Biochemist: The target is an HMA domain-containing protein from Bacillota: MCECCTPKEHLGHLHVSGVSEADLEKLNEVVSSLPGVFRATLADHGESEAVVLFDKRVVSPERIREALAGKGYKVS

The starting binder is: SPITSEELAELIEEFGEEAAEELEDEEDAEEVRELGREVAEEIRKLKASPKRLREAKEMIRKMKGIGFERFDASEFMRFLEFIYPLVKRSAKS

The predicted pose of the binder on its target:
Amino acid sequence: MCECCTPKEHLGHLHVSGVSEADLEKLNEVVSSLPGVFRATLADHGESEAVVLFDKRVVSPERIREALAGKGYKVS
Amino acid sequence: SPITSEELAELIEEFGEEAAEELEDEEDAEEVRELGREVAEEIRKLKASPKRLREAKEMIRKMKGIGFERFDASEFMRFLEFIYPLVKRSAKS
Repeated sequence: MCECCTPKEHLGHLHVSGVSEADLEKLNEVVSSLPGVFRATLADHGESEAVVLFDKRVVSPERIREALAGKGYKVS
Repeated sequence: SPITSEELAELIEEFGEEAAEELEDEEDAEEVRELGREVAEEIRKLKASPKRLREAKEMIRKMKGIGFERFDASEFMRFLEFIYPLVKRSAKS
């Protein structure tokens, strides 16, 4: 029995720079093409940044960064 | 058809109950349930736009489509930190 079994964290997030609310729909079109990516939304503060939510079991953050870089986005 | 704020709140409560079931420590489990109820109540008070509710519904549908239908406690916290700001932005008049 195992509270020492740490909760599995399969949800990942990463940040995309230079994204305004006007760009968010296009960003979501790009990331929706990747299996395992759920959605992007604006970060709490600074409307110039989006957060992308994804399943770490299905897609790596590096793969998401590569797809976004190929479309001209800057990913932290 | 669009999801309502009430339906989204109910889903969040269900996710919280399921996340709590995976915890063996009952105090931790109750904290997870309580957090889910608190966020669900906040969402019931929001007048989220149909657009934001549709976005939330589509995200949840996509998660279910790849078998991501329940969360552990850490995942539930991450989900709440994402979903609440998402629907709150649509509460602007």

All structures and binding effects discussed here are predicted, not measured. With E24D, K51F and K62E, is the binder expected to be stronger or weaker?

Structural biologist: Weaker, as modelled. Binder Lys62 originally hydrogen-bonds to the target's Val37 backbone and rests against its Phe38, while the other two positions make no steady contact. Glutamate cannot donate that bond, a possible cause, but the variant has no reliable pose.

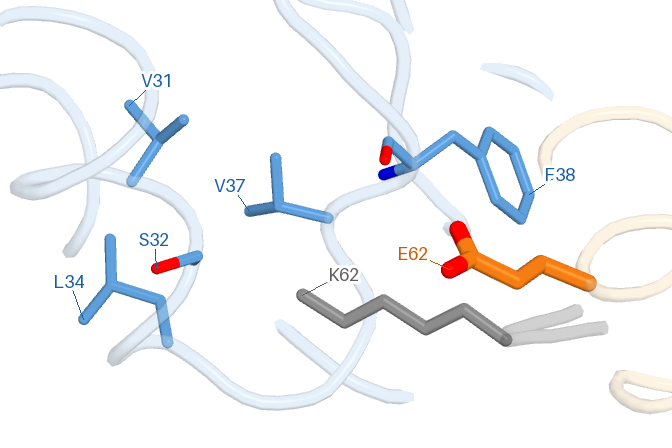
K62E near target Val37 and Phe38, with the old side chain gray, the new one orange and target residues blue. Throughout, dashed lines are the polar contacts of just the one model drawn; the text counts only contacts that most of the models share.

Biochemist: Where does F71M, F79V and F82Q leave us relative to the baseline?

Structural biologist: Behind in predicted binding. Binder Phe82 covers target strand residues Arg39, Ala40, Thr41, Val51 and Leu53, and the other two rings graze target Leu11. The variant's placement is uncertain, but polar glutamine probably suits that largely nonpolar patch poorly.

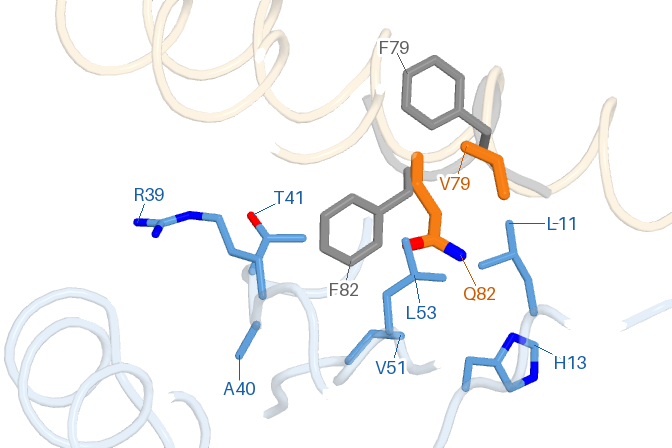
F82Q and F79V, overlaid on the baseline pose, near target Leu11, Val51 and Leu53.

Biochemist: Do F68M, E75N and R78Y sacrifice binding strength?

Structural biologist: Yes, by prediction. In the baseline, binder Phe68 and Glu75 lie against target His10 and Leu11, while binder Arg78 forms a salt bridge with target Glu9. Tyrosine cannot supply that charge, though no dependable pose shows what happens instead.

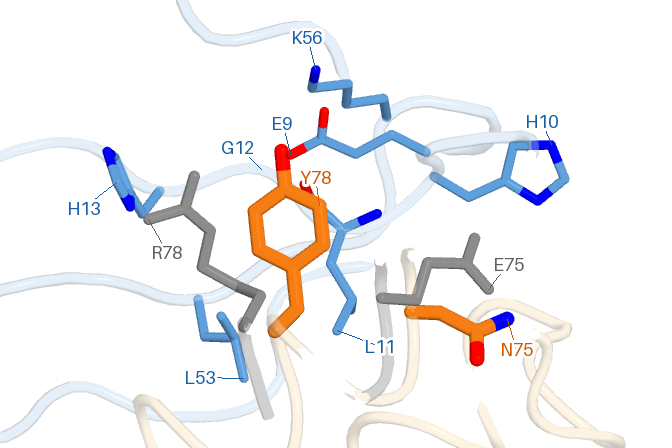
R78Y and E75N, overlaid on the baseline pose, near target Glu9, His10 and Leu11.

Biochemist: Would E24F, M59E and D72Q make a stronger or weaker binder?

Structural biologist: A weaker one is predicted, with no clear binding arrangement. Binder Met59 normally sits against target Phe38 and Arg39, and burying a carboxylate beside that ring may be costly.

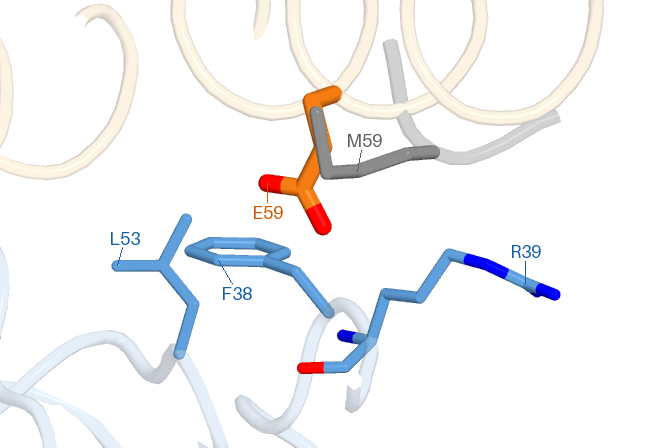
M59E, overlaid on the baseline pose, near target Phe38 and Arg39.

Biochemist: How does the M59Y, F68V and F82L variant compare?

Structural biologist: It is predicted to trail the baseline. Binder Met59 and Phe68 both meet target Phe38, and binder Phe82 covers the strands. The replacements remain largely hydrophobic, so shape may matter too, but their placement is unresolved.

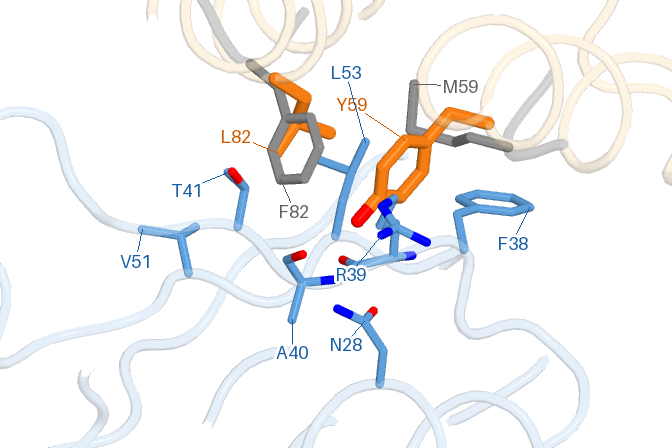
F82L and M59Y, overlaid on the baseline pose, near target Phe38, Arg39 and Leu53.

Biochemist: Is any affinity lost with E24I, F79V and R89E?

Structural biologist: Yes, computed affinity falls. Binder Arg89 starts out paired with target Glu21 and touching target Leu42. Reversing its charge could turn attraction into repulsion, although there is no trustworthy pose to check.

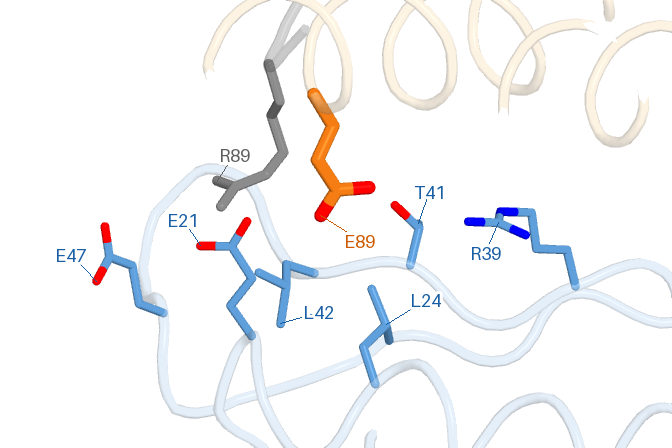
R89E near target Glu21 and Leu42.

Biochemist: Stronger or weaker with E55D, F68W and F82S?

Structural biologist: Weaker in the prediction, and not reliably placed. Binder Glu55 bridges to target Arg39, and aspartate has less reach. Tryptophan adds bulk beside target Phe38, while serine probably leaves the strand patch uncovered.

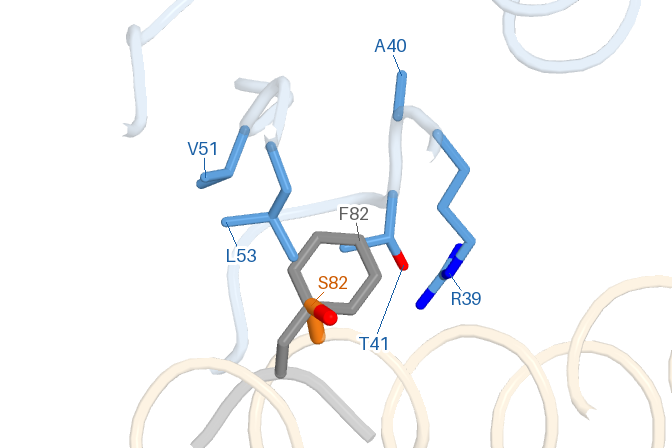
F82S near target Thr41, Val51 and Leu53.

Biochemist: Where does the E75D, P85L and L86M variant stand?

Structural biologist: Far ahead in predicted binding, so it becomes the baseline. Binder Asp75 hydrogen-bonds to the backbones of target His10 and Leu11, where glutamate bonded only to His10. Binder Leu85 lies against target Thr41, Ala43 and Asp44, where proline merely brushed Asp44. Binder Met86 settles onto target Arg39 and Thr41, which leucine hardly reached.

Elsewhere, binder Arg70 gains a backbone hydrogen bond with target Arg57, while binder Ile66 and Phe68 lose some packing. A closer fit along the binder's fourth helix probably explains the gain, but no single mutation can be credited.

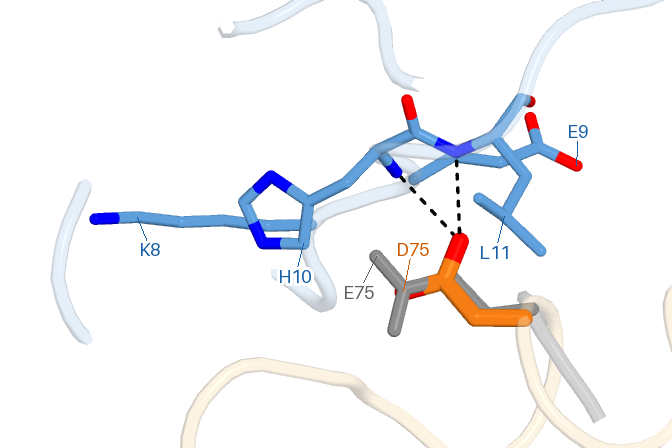
E75D near target Glu9, His10 and Leu11.

Biochemist: Do E55R, R70E and F82L cost binding strength?

Structural biologist: Yes, a large loss is predicted, with no convincing pose. Binder Arg55 puts a like charge where glutamate paired with target Arg39, and leucine probably covers less of the strands than phenylalanine.

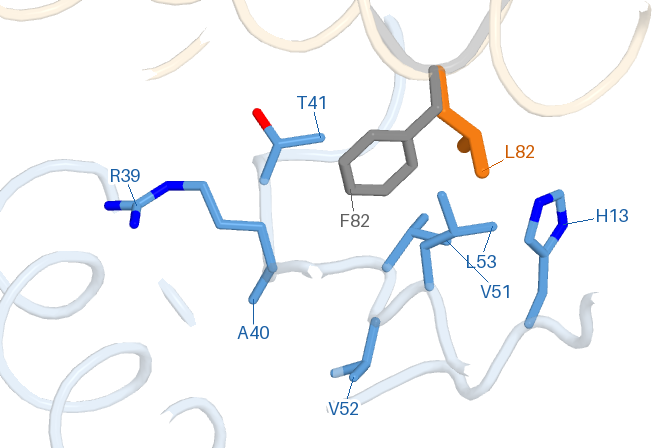
F82L, overlaid on the baseline pose, near target Thr41, Val51 and Leu53.

Biochemist: With F71Q, S74N and L85I, would you call the binder stronger or weaker?

Structural biologist: Much weaker, as computed. Binder position 71 trades packing against target Leu11 for a hydrogen bond to target Arg57, and position 74 stays peripheral. Binder Ile85 keeps target Asp44 but loses Thr41 and Ala43. New polar bonds apparently cannot replace the lost packing.

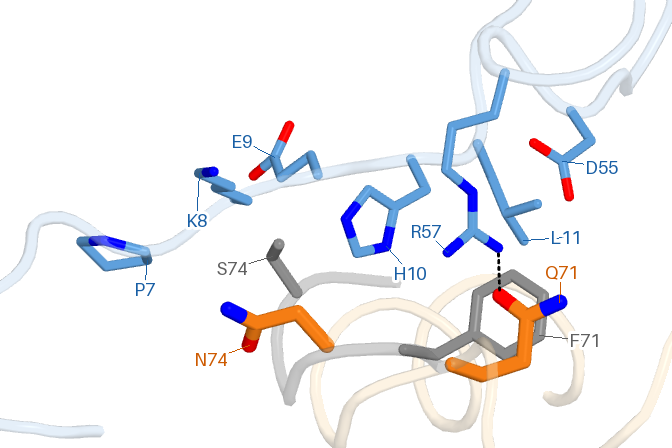
F71Q and S74N near target Pro7, Leu11 and Arg57.

Biochemist: Where do R70F, R78K and F82M put us against the baseline?

Structural biologist: Far behind, by prediction. Binder Phe70 touches target Arg57 without the earlier hydrogen bond. Binder Lys78 keeps the salt bridge to target Glu9 but loses target Leu53, and binder Met82 misses target Arg39 and Val51. Thinner coverage of the strands is a plausible cause.

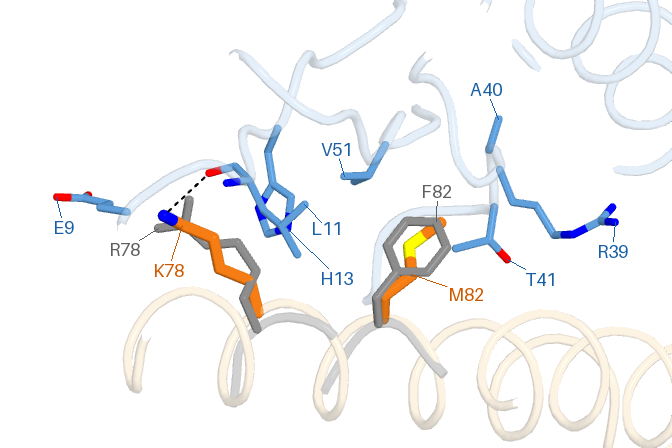
F82M and R78K near target Glu9, Arg39 and Val51.

Biochemist: Do F71W, D72A and K88E sacrifice strength?

Structural biologist: No, predicted strength is about the same, and the baseline stays. Binder Trp71 reaches beyond target Leu11 to His10, Phe38, Asp55 and Arg57. However, binder Ala72 only grazes target Lys8, and binder Glu88 loses the salt bridge to target Asp44. These effects may cancel.

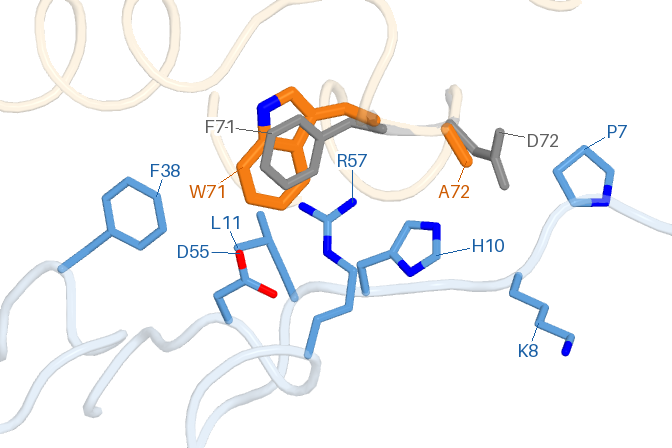
F71W and D72A near target Lys8, Leu11 and Phe38.

Biochemist: Would R52Q, R78K and R89Y strengthen or weaken binding?

Structural biologist: They are expected to weaken it greatly. Binder Gln52 removes a like charge near target Arg39, but binder Lys78 and Tyr89 lack the arginines' hydrogen bonds to the target backbone at Leu11 and Ala43. Lysine kept its bond in the earlier variant, so that loss seems to depend on context.

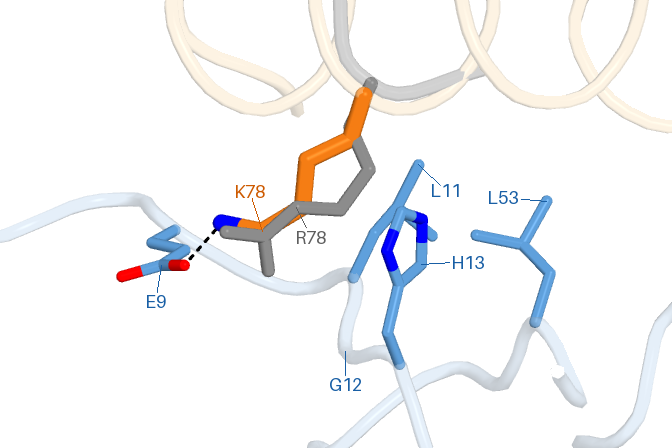
R78K near target Glu9, Leu11 and His13.

Biochemist: How does the D72S, V87I and S93N variant compare with the baseline?

Structural biologist: It is ahead in modelled binding and becomes the new baseline. Binder Ser72 hydrogen-bonds to the backbone of target Lys8, a residue aspartate only leaned against, and binder Ser74 now meets target Glu9. The other two mutations make no steady contact, so the small hydroxyl side chain is a plausible contributor, though it isn't tested alone.

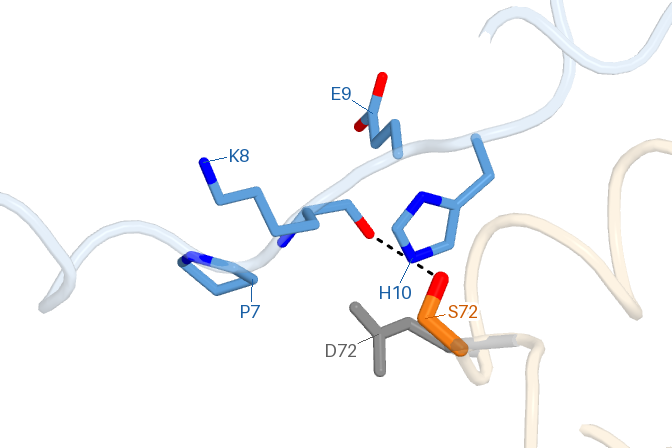
D72S near target Lys8 and Glu9.

Biochemist: Is strength lost with K51E, K62E and L85E?

Structural biologist: Yes, predicted strength drops sharply. The binder loses Lys51's salt bridge to target Glu25, Lys62's hydrogen bond to target Val37, and Leu85's packing. Target Glu25 and Asp44 probably repel the incoming glutamates.

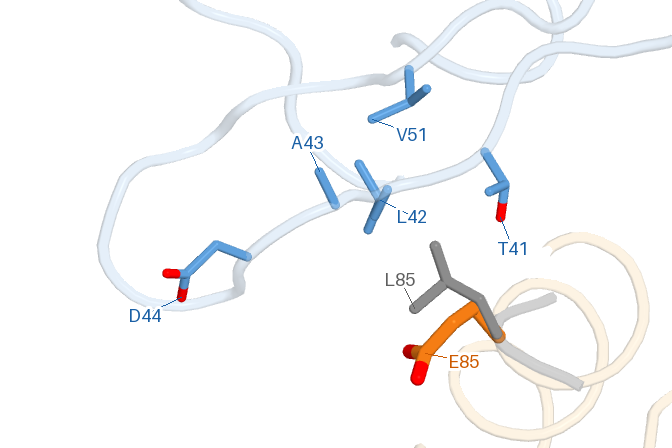
L85E near target Thr41, Ala43 and Asp44.

Biochemist: Stronger or weaker with E55D, M86W and R89F?

Structural biologist: Far weaker, as modelled. Binder Asp55 keeps the salt bridge to target Arg39 but loses the packing, and binder Trp86 touches the same residues as methionine. Binder Phe89 cannot make arginine's hydrogen bond to target Ala43, and binder Lys51 parts from target Glu25. These losses may add up.

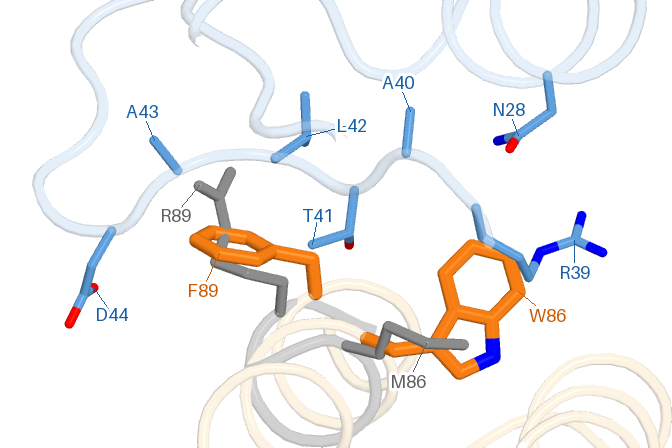
R89F and M86W near target Arg39, Thr41 and Ala43.

Biochemist: Which design is best overall?

Structural biologist: The one carrying D72S, E75D, P85L, L86M, V87I and S93N, predicted to bind far better than the start, with a confidently modelled interface: SPITSEELAELIEEFGEEAAEELEDEEDAEEVRELGREVAEEIRKLKASPKRLREAKEMIRKMKGIGFERFSASDFMRFLEFIYLMIKRSAKN

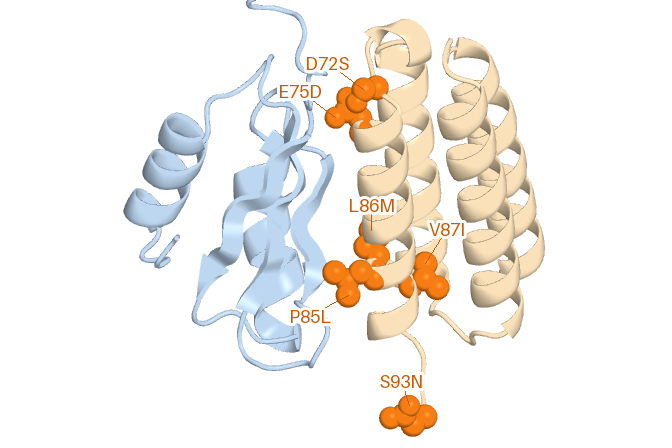
The final complex, with the target pale blue, the binder pale orange and mutated side chains as orange spheres.

Biochemist: What does this target want from a binder?

Structural biologist: The predictions favor hydrophobic cover for its strands: binder Phe82, Leu85 and Met86 around target Thr41, and binder Met59, Met63 and Ile66 around target Phe38. They also favor an aromatic ring at binder position 71 and short polar side chains, Ser72 and Asp75, that bond to the target backbone.

Around these, they favor binder Lys51, Glu55, Arg78 and Lys88 opposite target Glu25, Arg39, Glu9 and Asp44, respectively, with binder Lys62 and Arg89 donating hydrogen bonds to the target backbone. They disfavor shrinking binder Phe82, replacing Arg78 or Arg89, and putting glutamate at 51, 59, 62 or 85. Because the mutations come in groups, each single-position preference remains an inference.